Side-chain changes in a nanobody against a DUF6265 protein

The target is a DUF6265 domain-containing protein from the Telluria group.

Target sequence: MRKQFLCGLVLASAGAIAHEAPIDKLTWLAGCWSHTGAEKGSVEMWTLPAGGTMLGVARTVKNGKTVEWEHTMIRETEPGIWAYVAKPSRQLEAAFPIKSIGEGEVIFENPQHDFPQRIIYKRDGADGIKARIEGVSKGKEKAFDYPMQRTQCPNGG

Starting nanobody (each chain is numbered sequentially): QWQLVESGGGLVQAGGSLRLSCTASGFSVSPYQQAWYRQTAGNEREWVAFILPNGYVSYAKSVKGRFTISRDNAKNTVYLQMNSLKPEDTAVYYCATIYHEDGLKPRLHWGQGTPVTVSS

This is the structural model for those sequences.
């Protein structure tokens, strides 16, 4: 008596796909990014979504020294509320709830923050993004753009 | 004077449908995230769905594919269409508006709730 081996093995990675968190629309932000015109060593880095979070870090180097850094997490801060939570090196932590998500764009907003009130990331082709901060300061609209290019992560990973 | 008033709750058999409405007064819903939450006796309020100002929607895993959130800005009204209802969907349903008051973190402005009972 011979057994026949005809078995279709269907392996499905369903777990992560079943979790439809807003950050699952932000995979284009993941990776390491160099700021246009910034001194070598300046970087912005984002993880892929996992465990309900995206982790970010930014470092600014000037004259061979770190002059600014920021830790960021995009996460659910309350049930049903997703936010960009930033801790800059010289400021208090601030949260910017998601205002909108579209194809290759996300807007975070905190209207009560001094400046900025909006933080915007926009995809710029396959290897580019633009970060923008904007809002009102002393009754006037202000905006700053930070174009970035994908770069090799500094850990050699 | 911000008010949210839910309606459309009631008793329904399993497999049935209900449409909840949440009408706002004293403010416009259009610039804000709107959401539905629900609460069963003895439990914490759980998030069900939200809609962002640009129309992006998100759902809790337990209701995805069965519930649909929408809004009508001209009527200042947010909806929750609930299909294929299960006894586990029995709860008081609350709508909420997410806003900022003091700048530290977002706050929720709540409606009064509308009870939904799904019989087996």
């Amino acid at each position: 008596m011979r057994k026949q081996f005809l078995c279709g093995l269907v392996l499905a990675s369903a777990g992560a796909i079943a979790h439809e968190a807003p950050i699952d629309k932000l995979t284009w932000l993941a990776g390491c990014w160099s700021h246009t015109g910034a001194e070598k060593g300046s970087v912005e880095m984002w993880t892929l979504p996992a465990g309900g979070t995206m982790l970010g870090v930014a470092r600014t180097v000037k004259n061979g020294k770190t002059v600014e850094w920021e830790h960021t997490m995009i996460r659910e801060t309350e049930p049903g509320i997703w936010a960009y939570v930033a801790k800059p090196s010289r400021q208090l932590e601030a949260a910017f709830p998601i205002k909108s998500i579209g194809e290759g764009e996300v807007i975070f907003e905190n209207p009560q923050h001094d400046f900025p009130q909006r933080i915007i990331y926009k995809r710029d082709g396959a290897d580019g993004i633009k970060a923008r901060i904007e809002g009102v300061s002393k009754g006037k609209e202000k905006a700053f753009d930070y174009p970035m290019q994908r770069t090799q992560c500094p850990n050699g990973g | 004077q911000w008010q949210l008033v839910e309606s459309g709750g009631g008793l329904v058999q399993a497999g049935g449908s209900l449409r909840l409405s949440c009408t706002a007064s004293g403010f416009s819903v259009s610039p804000y995230q709107q959401a539905w939450y629900r609460q069963t006796a003895g439990n914490e309020r759980e998030w069900v769905a939200f809609i962002l100002p640009n129309g992006y929607v998100s759902y809790a895993k337990s209701v995805k594919g069965r519930f649909t959130i929408s809004r009508d800005n001209a009527k200042n009204t947010v909806y929750l269409q609930m299909n294929s209802l299960k006894p586990e969907d029995t709860a008081v349903y609350y709508c909420a508006t997410i806003y900022h008051e003091d700048g530290l973190k977002p706050r929720l402005h709540w409606g009064q709730g509308t009870p939904v009972t799904v019989s087996s």

Every structure here is a computer prediction, and every outcome is calculated from the modelled interface rather than measured.

1. The change p.Asn54Lys, in the binder's CDR2, is predicted to diminish binding, so the starting design remains the parent, the best design so far. Asn54 rests against target Ser100 and hydrogen-bonds to the backbone of target Ile101, both in a strand. The lysine variant has no reliable bound position from which to read contacts. A short amide probably suits this stretch of backbone better than a long, charged side chain.

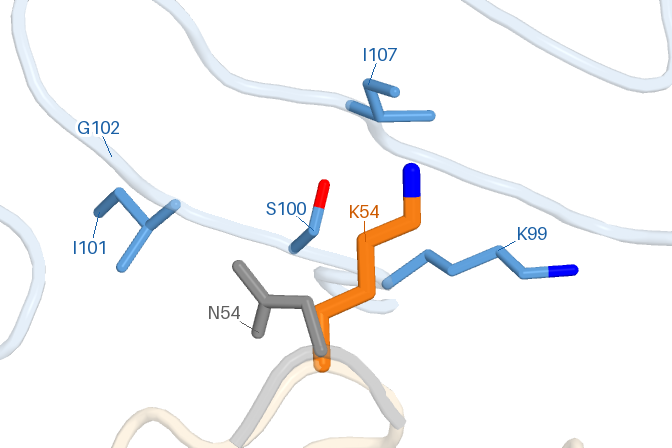
The site of p.Asn54Lys, with the old side chain in gray, the new one in orange and target residues, including Lys99, Ser100 and Ile101, in blue. In every panel, a dashed line is a polar contact in that particular model; a bond that most other predictions lack is treated as absent in the text.

2. With p.Leu104Ala in CDR3, computed binding goes up, and this variant becomes the parent. Leu104 only grazes target Ala95, and the alanine makes similarly faint contact with target Asn110. These contacts do not explain the gain. One possibility is that the loop settles more easily without a bulky hydrophobic group that has little to pack against.

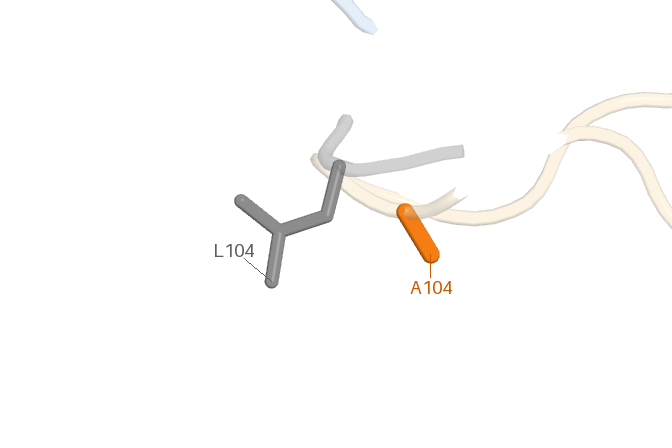
The site of p.Leu104Ala, with no target residue near enough to be drawn.

3. The variant carrying p.His100Val, also in CDR3, scores above the parent and replaces it. His100 lies against target Pro97, Asn110 and Pro111, while valine keeps the contacts with Pro97 and Asn110. Since no new partner appears, the benefit may lie in the quality of the fit. A compact nonpolar side chain can sit against a proline ring without the cost of burying histidine's polar nitrogens.

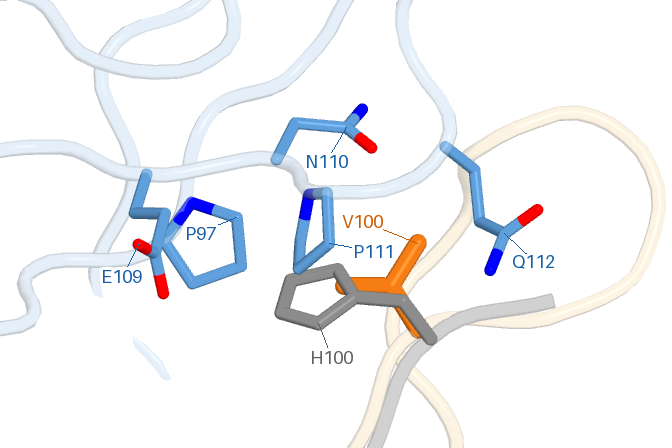
The change p.His100Val beside target Pro97, Asn110, Pro111 and Gln112.

4. Computed binding goes down sharply with p.Leu52Glu in CDR2, and the parent is kept. Leu52 nestles against target Ile98, Lys99 and Ser100, whereas the glutamate variant cannot be placed on the target with confidence. A nearby lysine might seem to invite an acid. However, burying a carboxylate means stripping away its water, and that cost, along with the loss of leucine's hydrophobic packing, probably outweighs any attraction.

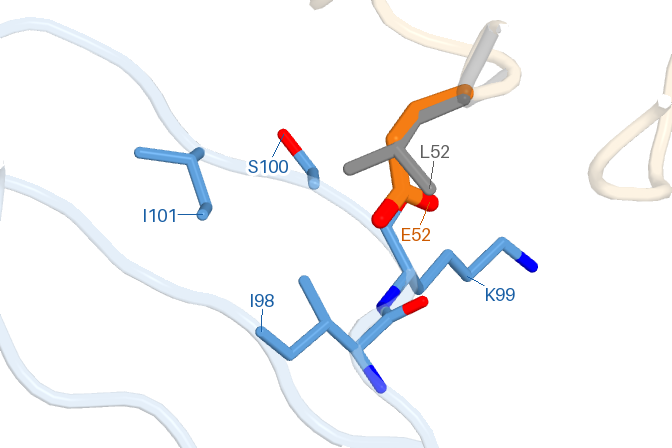
The p.Leu52Glu variant laid onto the parent's pose, with target Ile98, Lys99, Ser100 and Ile101.

5. The CDR2 change p.Tyr56Met is predicted to diminish binding greatly and is dropped. Tyr56 spans two structural elements of the target, touching Pro22 and Lys25 in a helix and Ile101 in a strand. No trustworthy complex emerges with methionine. Although it is hydrophobic, its thin, flexible chain is presumably a poor substitute for a broad, rigid ring.

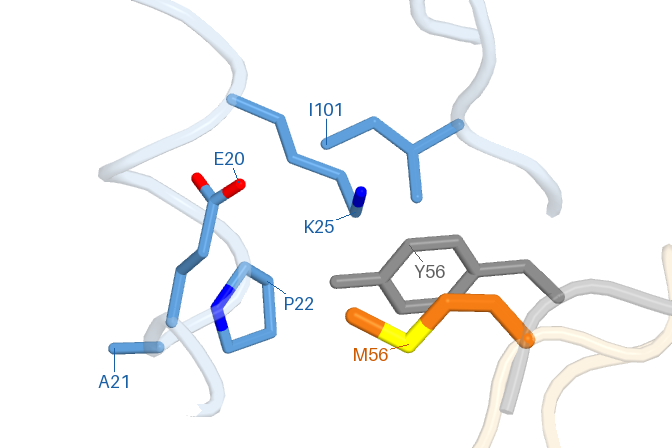
The change p.Tyr56Met among target residues that include Pro22, Lys25 and Ile101.

6. Introducing p.Ala104Pro in CDR3 leaves computed binding about level, so alanine stays. Ala104 brushes target Ala95 and Asn110 in the parent, while proline settles against target Glu93. Elsewhere, binder Asn54 loses a hydrogen bond to target Ser100. The gain and loss may offset each other, or neither may matter much. In either case, another compact residue is tolerated at this position.

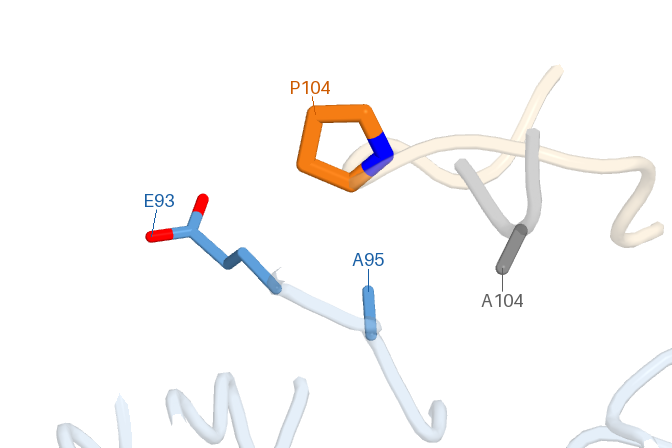
The change p.Ala104Pro, with the old binder laid onto the new pose near target Glu93 and Ala95.

7. The p.Tyr56Phe variant scores about the same as the parent and is not carried forward. Phenylalanine keeps this CDR2 position against target Lys25 and Ile101 but gives up target Pro22. Binder Leu52 picks up target Ile101, and the hydrogen bond from binder Asn54 to target Ser100 disappears. Set beside the methionine result, this suggests that the aromatic ring does the work and the hydroxyl is dispensable.

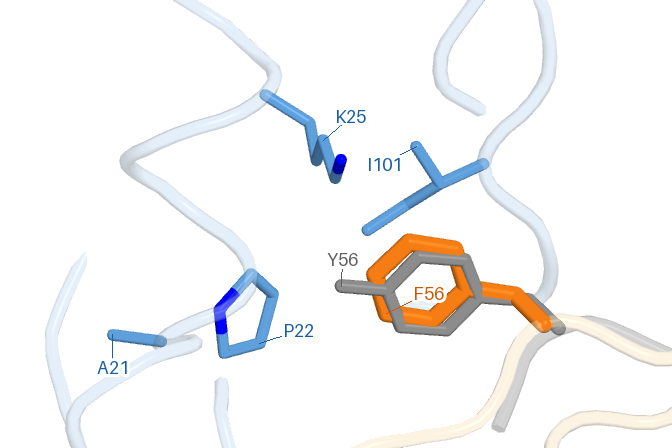
The change p.Tyr56Phe with target Ala21, Pro22, Lys25 and Ile101.

8. Together, p.Pro53Glu in CDR2 and p.Glu101Asp in CDR3 are predicted to boost binding, and both pass into the new parent. Glu53 leans on target Lys99 as proline does, and adds a hydrogen bond between their backbones. Unlike proline, glutamate has a backbone NH and more freedom to turn, either of which could allow this. Binder residue 101 only skims target Gln112 before and after. Elsewhere, binder Leu52 gains contact with target Ile101, and binder Ala104 with target Gln112. Binder Asn54 loses its hydrogen bond to target Ser100, and binder Pro106 leaves target Ile81. This variant alone cannot show which change is responsible.

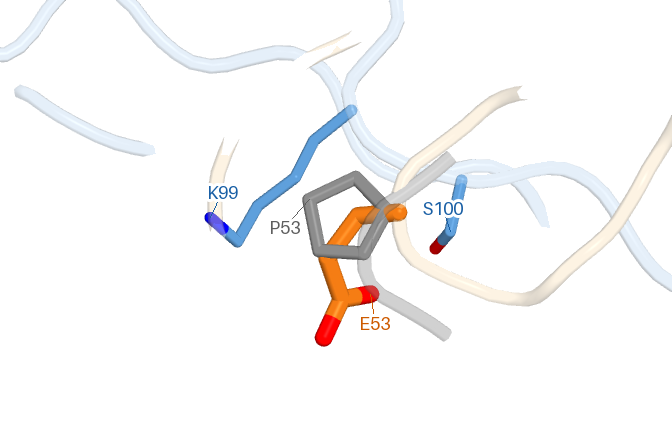
The change p.Pro53Glu next to target Lys99 and Ser100.

9. Computed binding holds steady when p.Glu53Pro is paired with p.Val57Thr, both in CDR2, and the parent stands. The restored proline still touches target Lys99 but lacks the backbone hydrogen bond. Neither valine nor threonine at binder position 57 has a lasting contact with the target. Unless threonine is compensating for its loss, that hydrogen bond is worth less than it looks.

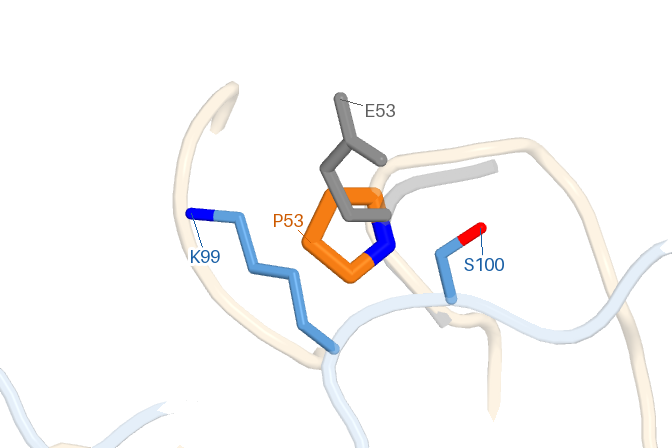
The change p.Glu53Pro next to target Lys99 and Ser100.

10. A variant combining p.Asn54His and p.Tyr56Phe in CDR2 scores far below the parent and is set aside. Histidine keeps neither asparagine's packing against target Ser100 nor its hydrogen bond to the backbone of target Ile101, while Phe56 still meets target Pro22, Lys25 and Ile101. Binder Glu53 exchanges its packing and backbone bond with target Lys99 for a salt bridge. In addition, binder Phe50 loses target Gly80, and binder Lys61 reaches target Ala18. Because phenylalanine alone is neutral in variant 7, histidine is the likelier cause, perhaps because its ring cannot fit where the amide does. An effect of the combination remains possible.

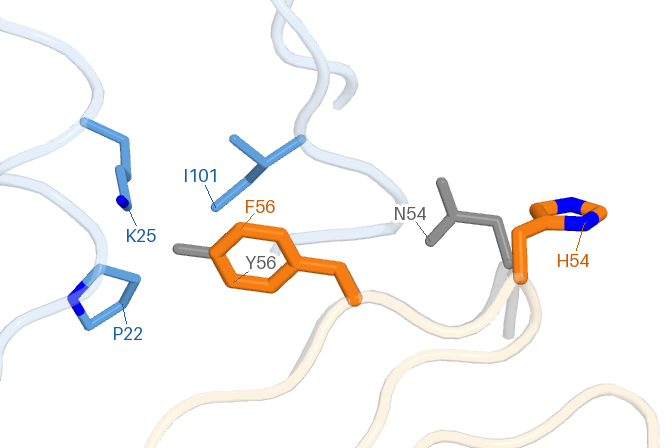
The changes p.Tyr56Phe and p.Asn54His, with the old binder laid onto the new pose near target Pro22, Lys25 and Ile101.

11. With the CDR2 pair p.Asn54Val and p.Tyr59Lys, computed binding goes down, and neither change is kept. Valine stays against target Ser100, but its side chain cannot hydrogen-bond to target Ile101. The backbone of Tyr59 bonds to target Glu20, whereas Lys59 has no stable partner. Binder Leu52 also loses target Ile101, and binder Glu53 again trades its packing and backbone bond with target Lys99 for a salt bridge. The two changes are not separated here, although a need for the asparagine amide would fit the lysine, histidine and valine results at position 54.

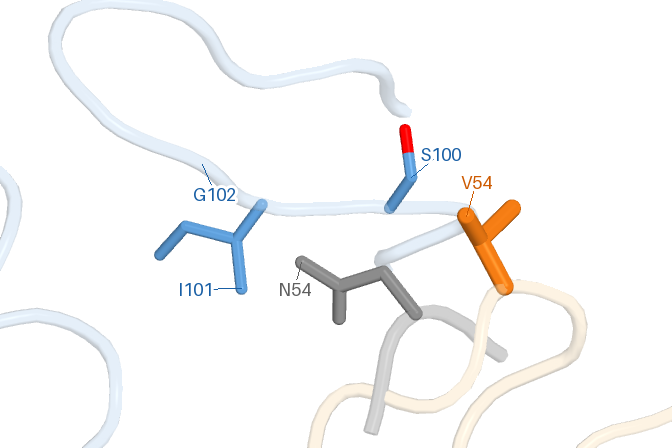
The change p.Asn54Val with target Ser100, Ile101 and Gly102.

12. The change p.Leu52Gly is predicted to diminish binding severely, so leucine stays. In the parent, this CDR2 side chain fits against target Ile98, Ser100 and Ile101. With glycine, the binder's placement is too uncertain to interpret. Removing the side chain probably leaves a gap and loosens the loop. Taken with the glutamate result, this points to a need for nonpolar bulk.

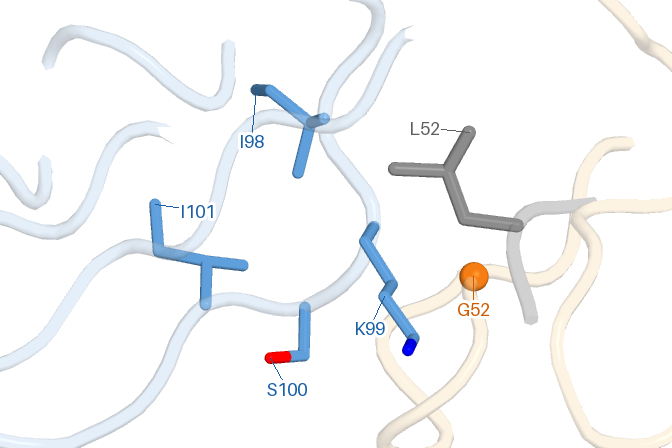
The change p.Leu52Gly facing target Ile98, Lys99, Ser100 and Ile101.

13. After p.Tyr59Thr in CDR2, computed binding is essentially unchanged, and the parent is retained. The backbone hydrogen bond from Tyr59 to target Glu20 goes, and threonine forms no persistent contact in its place. That bond to a target loop therefore seems to contribute little. This adds to the suspicion that p.Asn54Val causes the drop in variant 11, though lysine at position 59 could carry a cost of its own.

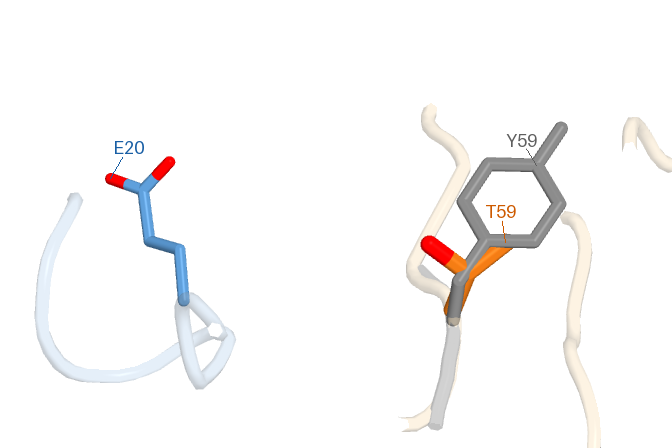
The change p.Tyr59Thr near target Glu20.

14. The CDR3 variant p.Ala104Tyr scores below the parent and is discarded. Like alanine, tyrosine hydrogen-bonds through its backbone to target Asn110 and lies against target Gln112. It also reaches target His113, and binder Pro106 regains target Ile81, so the contacts alone do not account for the decline. Size offers a plausible reading, since leucine and tyrosine both fare worse than alanine while compact proline matches it.

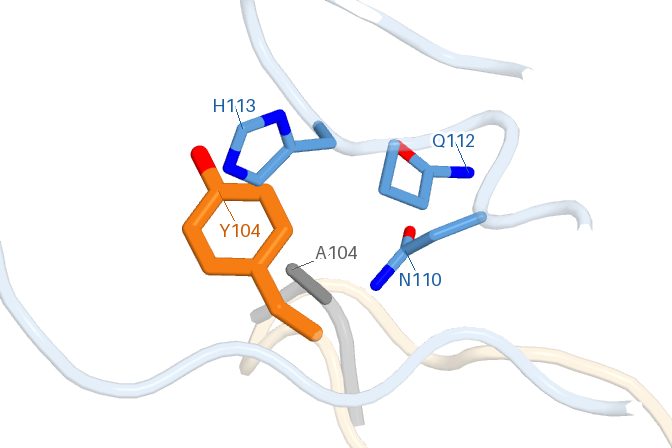
The change p.Ala104Tyr with target Asn110, Gln112 and His113.

15. On its own, p.Val57Thr leaves predicted binding much as it is, and the parent keeps valine. Neither side chain at this CDR2 position engages the target consistently. Threonine is thus unlikely to be masking a loss in variant 9, which implies that proline and glutamate serve about equally at binder position 53. The gain in variant 8 may then owe more to p.Glu101Asp, although that change is never tested alone and its faint contact offers no explanation.

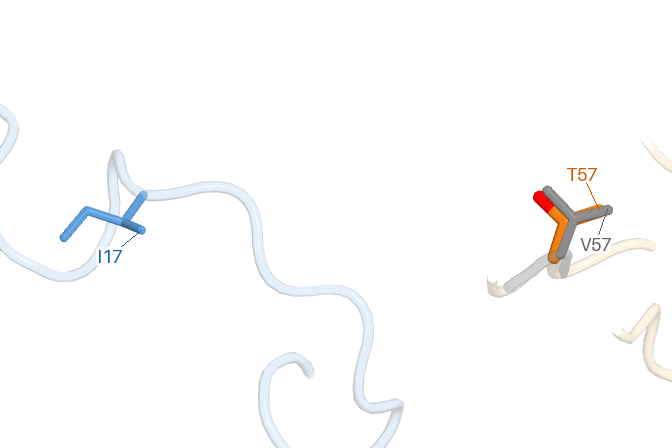
The change p.Val57Thr near target Ile17.

16. Computed binding goes down steeply with p.Tyr56Ile in CDR2, and tyrosine is retained. Where the ring packs against target Pro22, Lys25 and Ile101, isoleucine makes only glancing contact with the last two. Binder Phe50 also parts from target Gly80. A shorter, branched side chain apparently cannot bridge the helix and the strand. As with methionine, being hydrophobic does not seem to be enough.

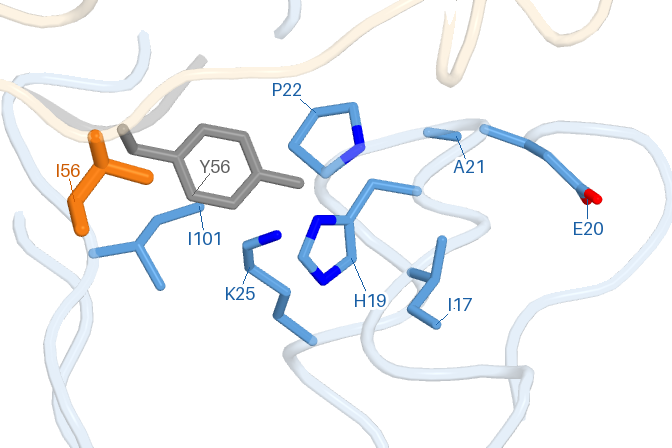
The change p.Tyr56Ile among target residues that include Glu20, Pro22, Lys25 and Ile101.

The best design overall is variant 8, which carries p.Pro53Glu, p.His100Val, p.Glu101Asp and p.Leu104Ala. It scores far above the starting nanobody, and its interface is predicted with confidence.

Final sequence: QWQLVESGGGLVQAGGSLRLSCTASGFSVSPYQQAWYRQTAGNEREWVAFILENGYVSYAKSVKGRFTISRDNAKNTVYLQMNSLKPEDTAVYYCATIYVDDGAKPRLHWGQGTPVTVSS

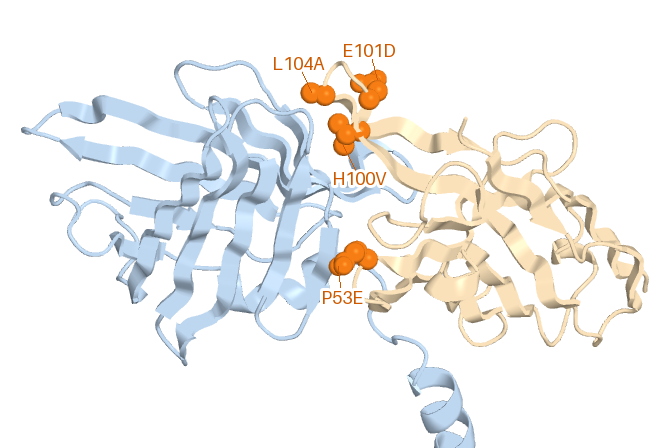
The whole final complex, with the target in pale blue, the binder in pale orange and the side chains that differ from the start as orange spheres.

Against this target, the predictions chiefly favor preserving three CDR2 side chains. Binder position 52 calls for nonpolar bulk, with leucine against target Ile98, Ser100 and Ile101. Position 54 does best with asparagine, whose small amide bonds to the backbone of target Ile101. Position 56 needs an aromatic ring, tyrosine or phenylalanine, between target Lys25 and Ile101. In CDR3, the predictions favor compact residues: valine at 100, against target Pro97 and Asn110, and alanine or proline at 104. Aspartate at binder position 101 is worth keeping, on less direct evidence.

Other modelled contacts are never varied, so their importance is untested. Binder Gln33 and Tyr37 hydrogen-bond to the backbone of target Gly80 and Pro79 respectively, and binder Trp47 and Phe50 cover the same loop. Binder Ile98 and Leu108 meet target Ile81, while binder Ser58 and Lys64 engage target Glu20.

There appears to be room for proline or glutamate at binder position 53, and for threonine at 57 or 59. The predictions disfavor an acid or glycine at 52, replacing the amide at 54, a non-aromatic residue at 56, and a large side chain at 104, even one that touches more of the target.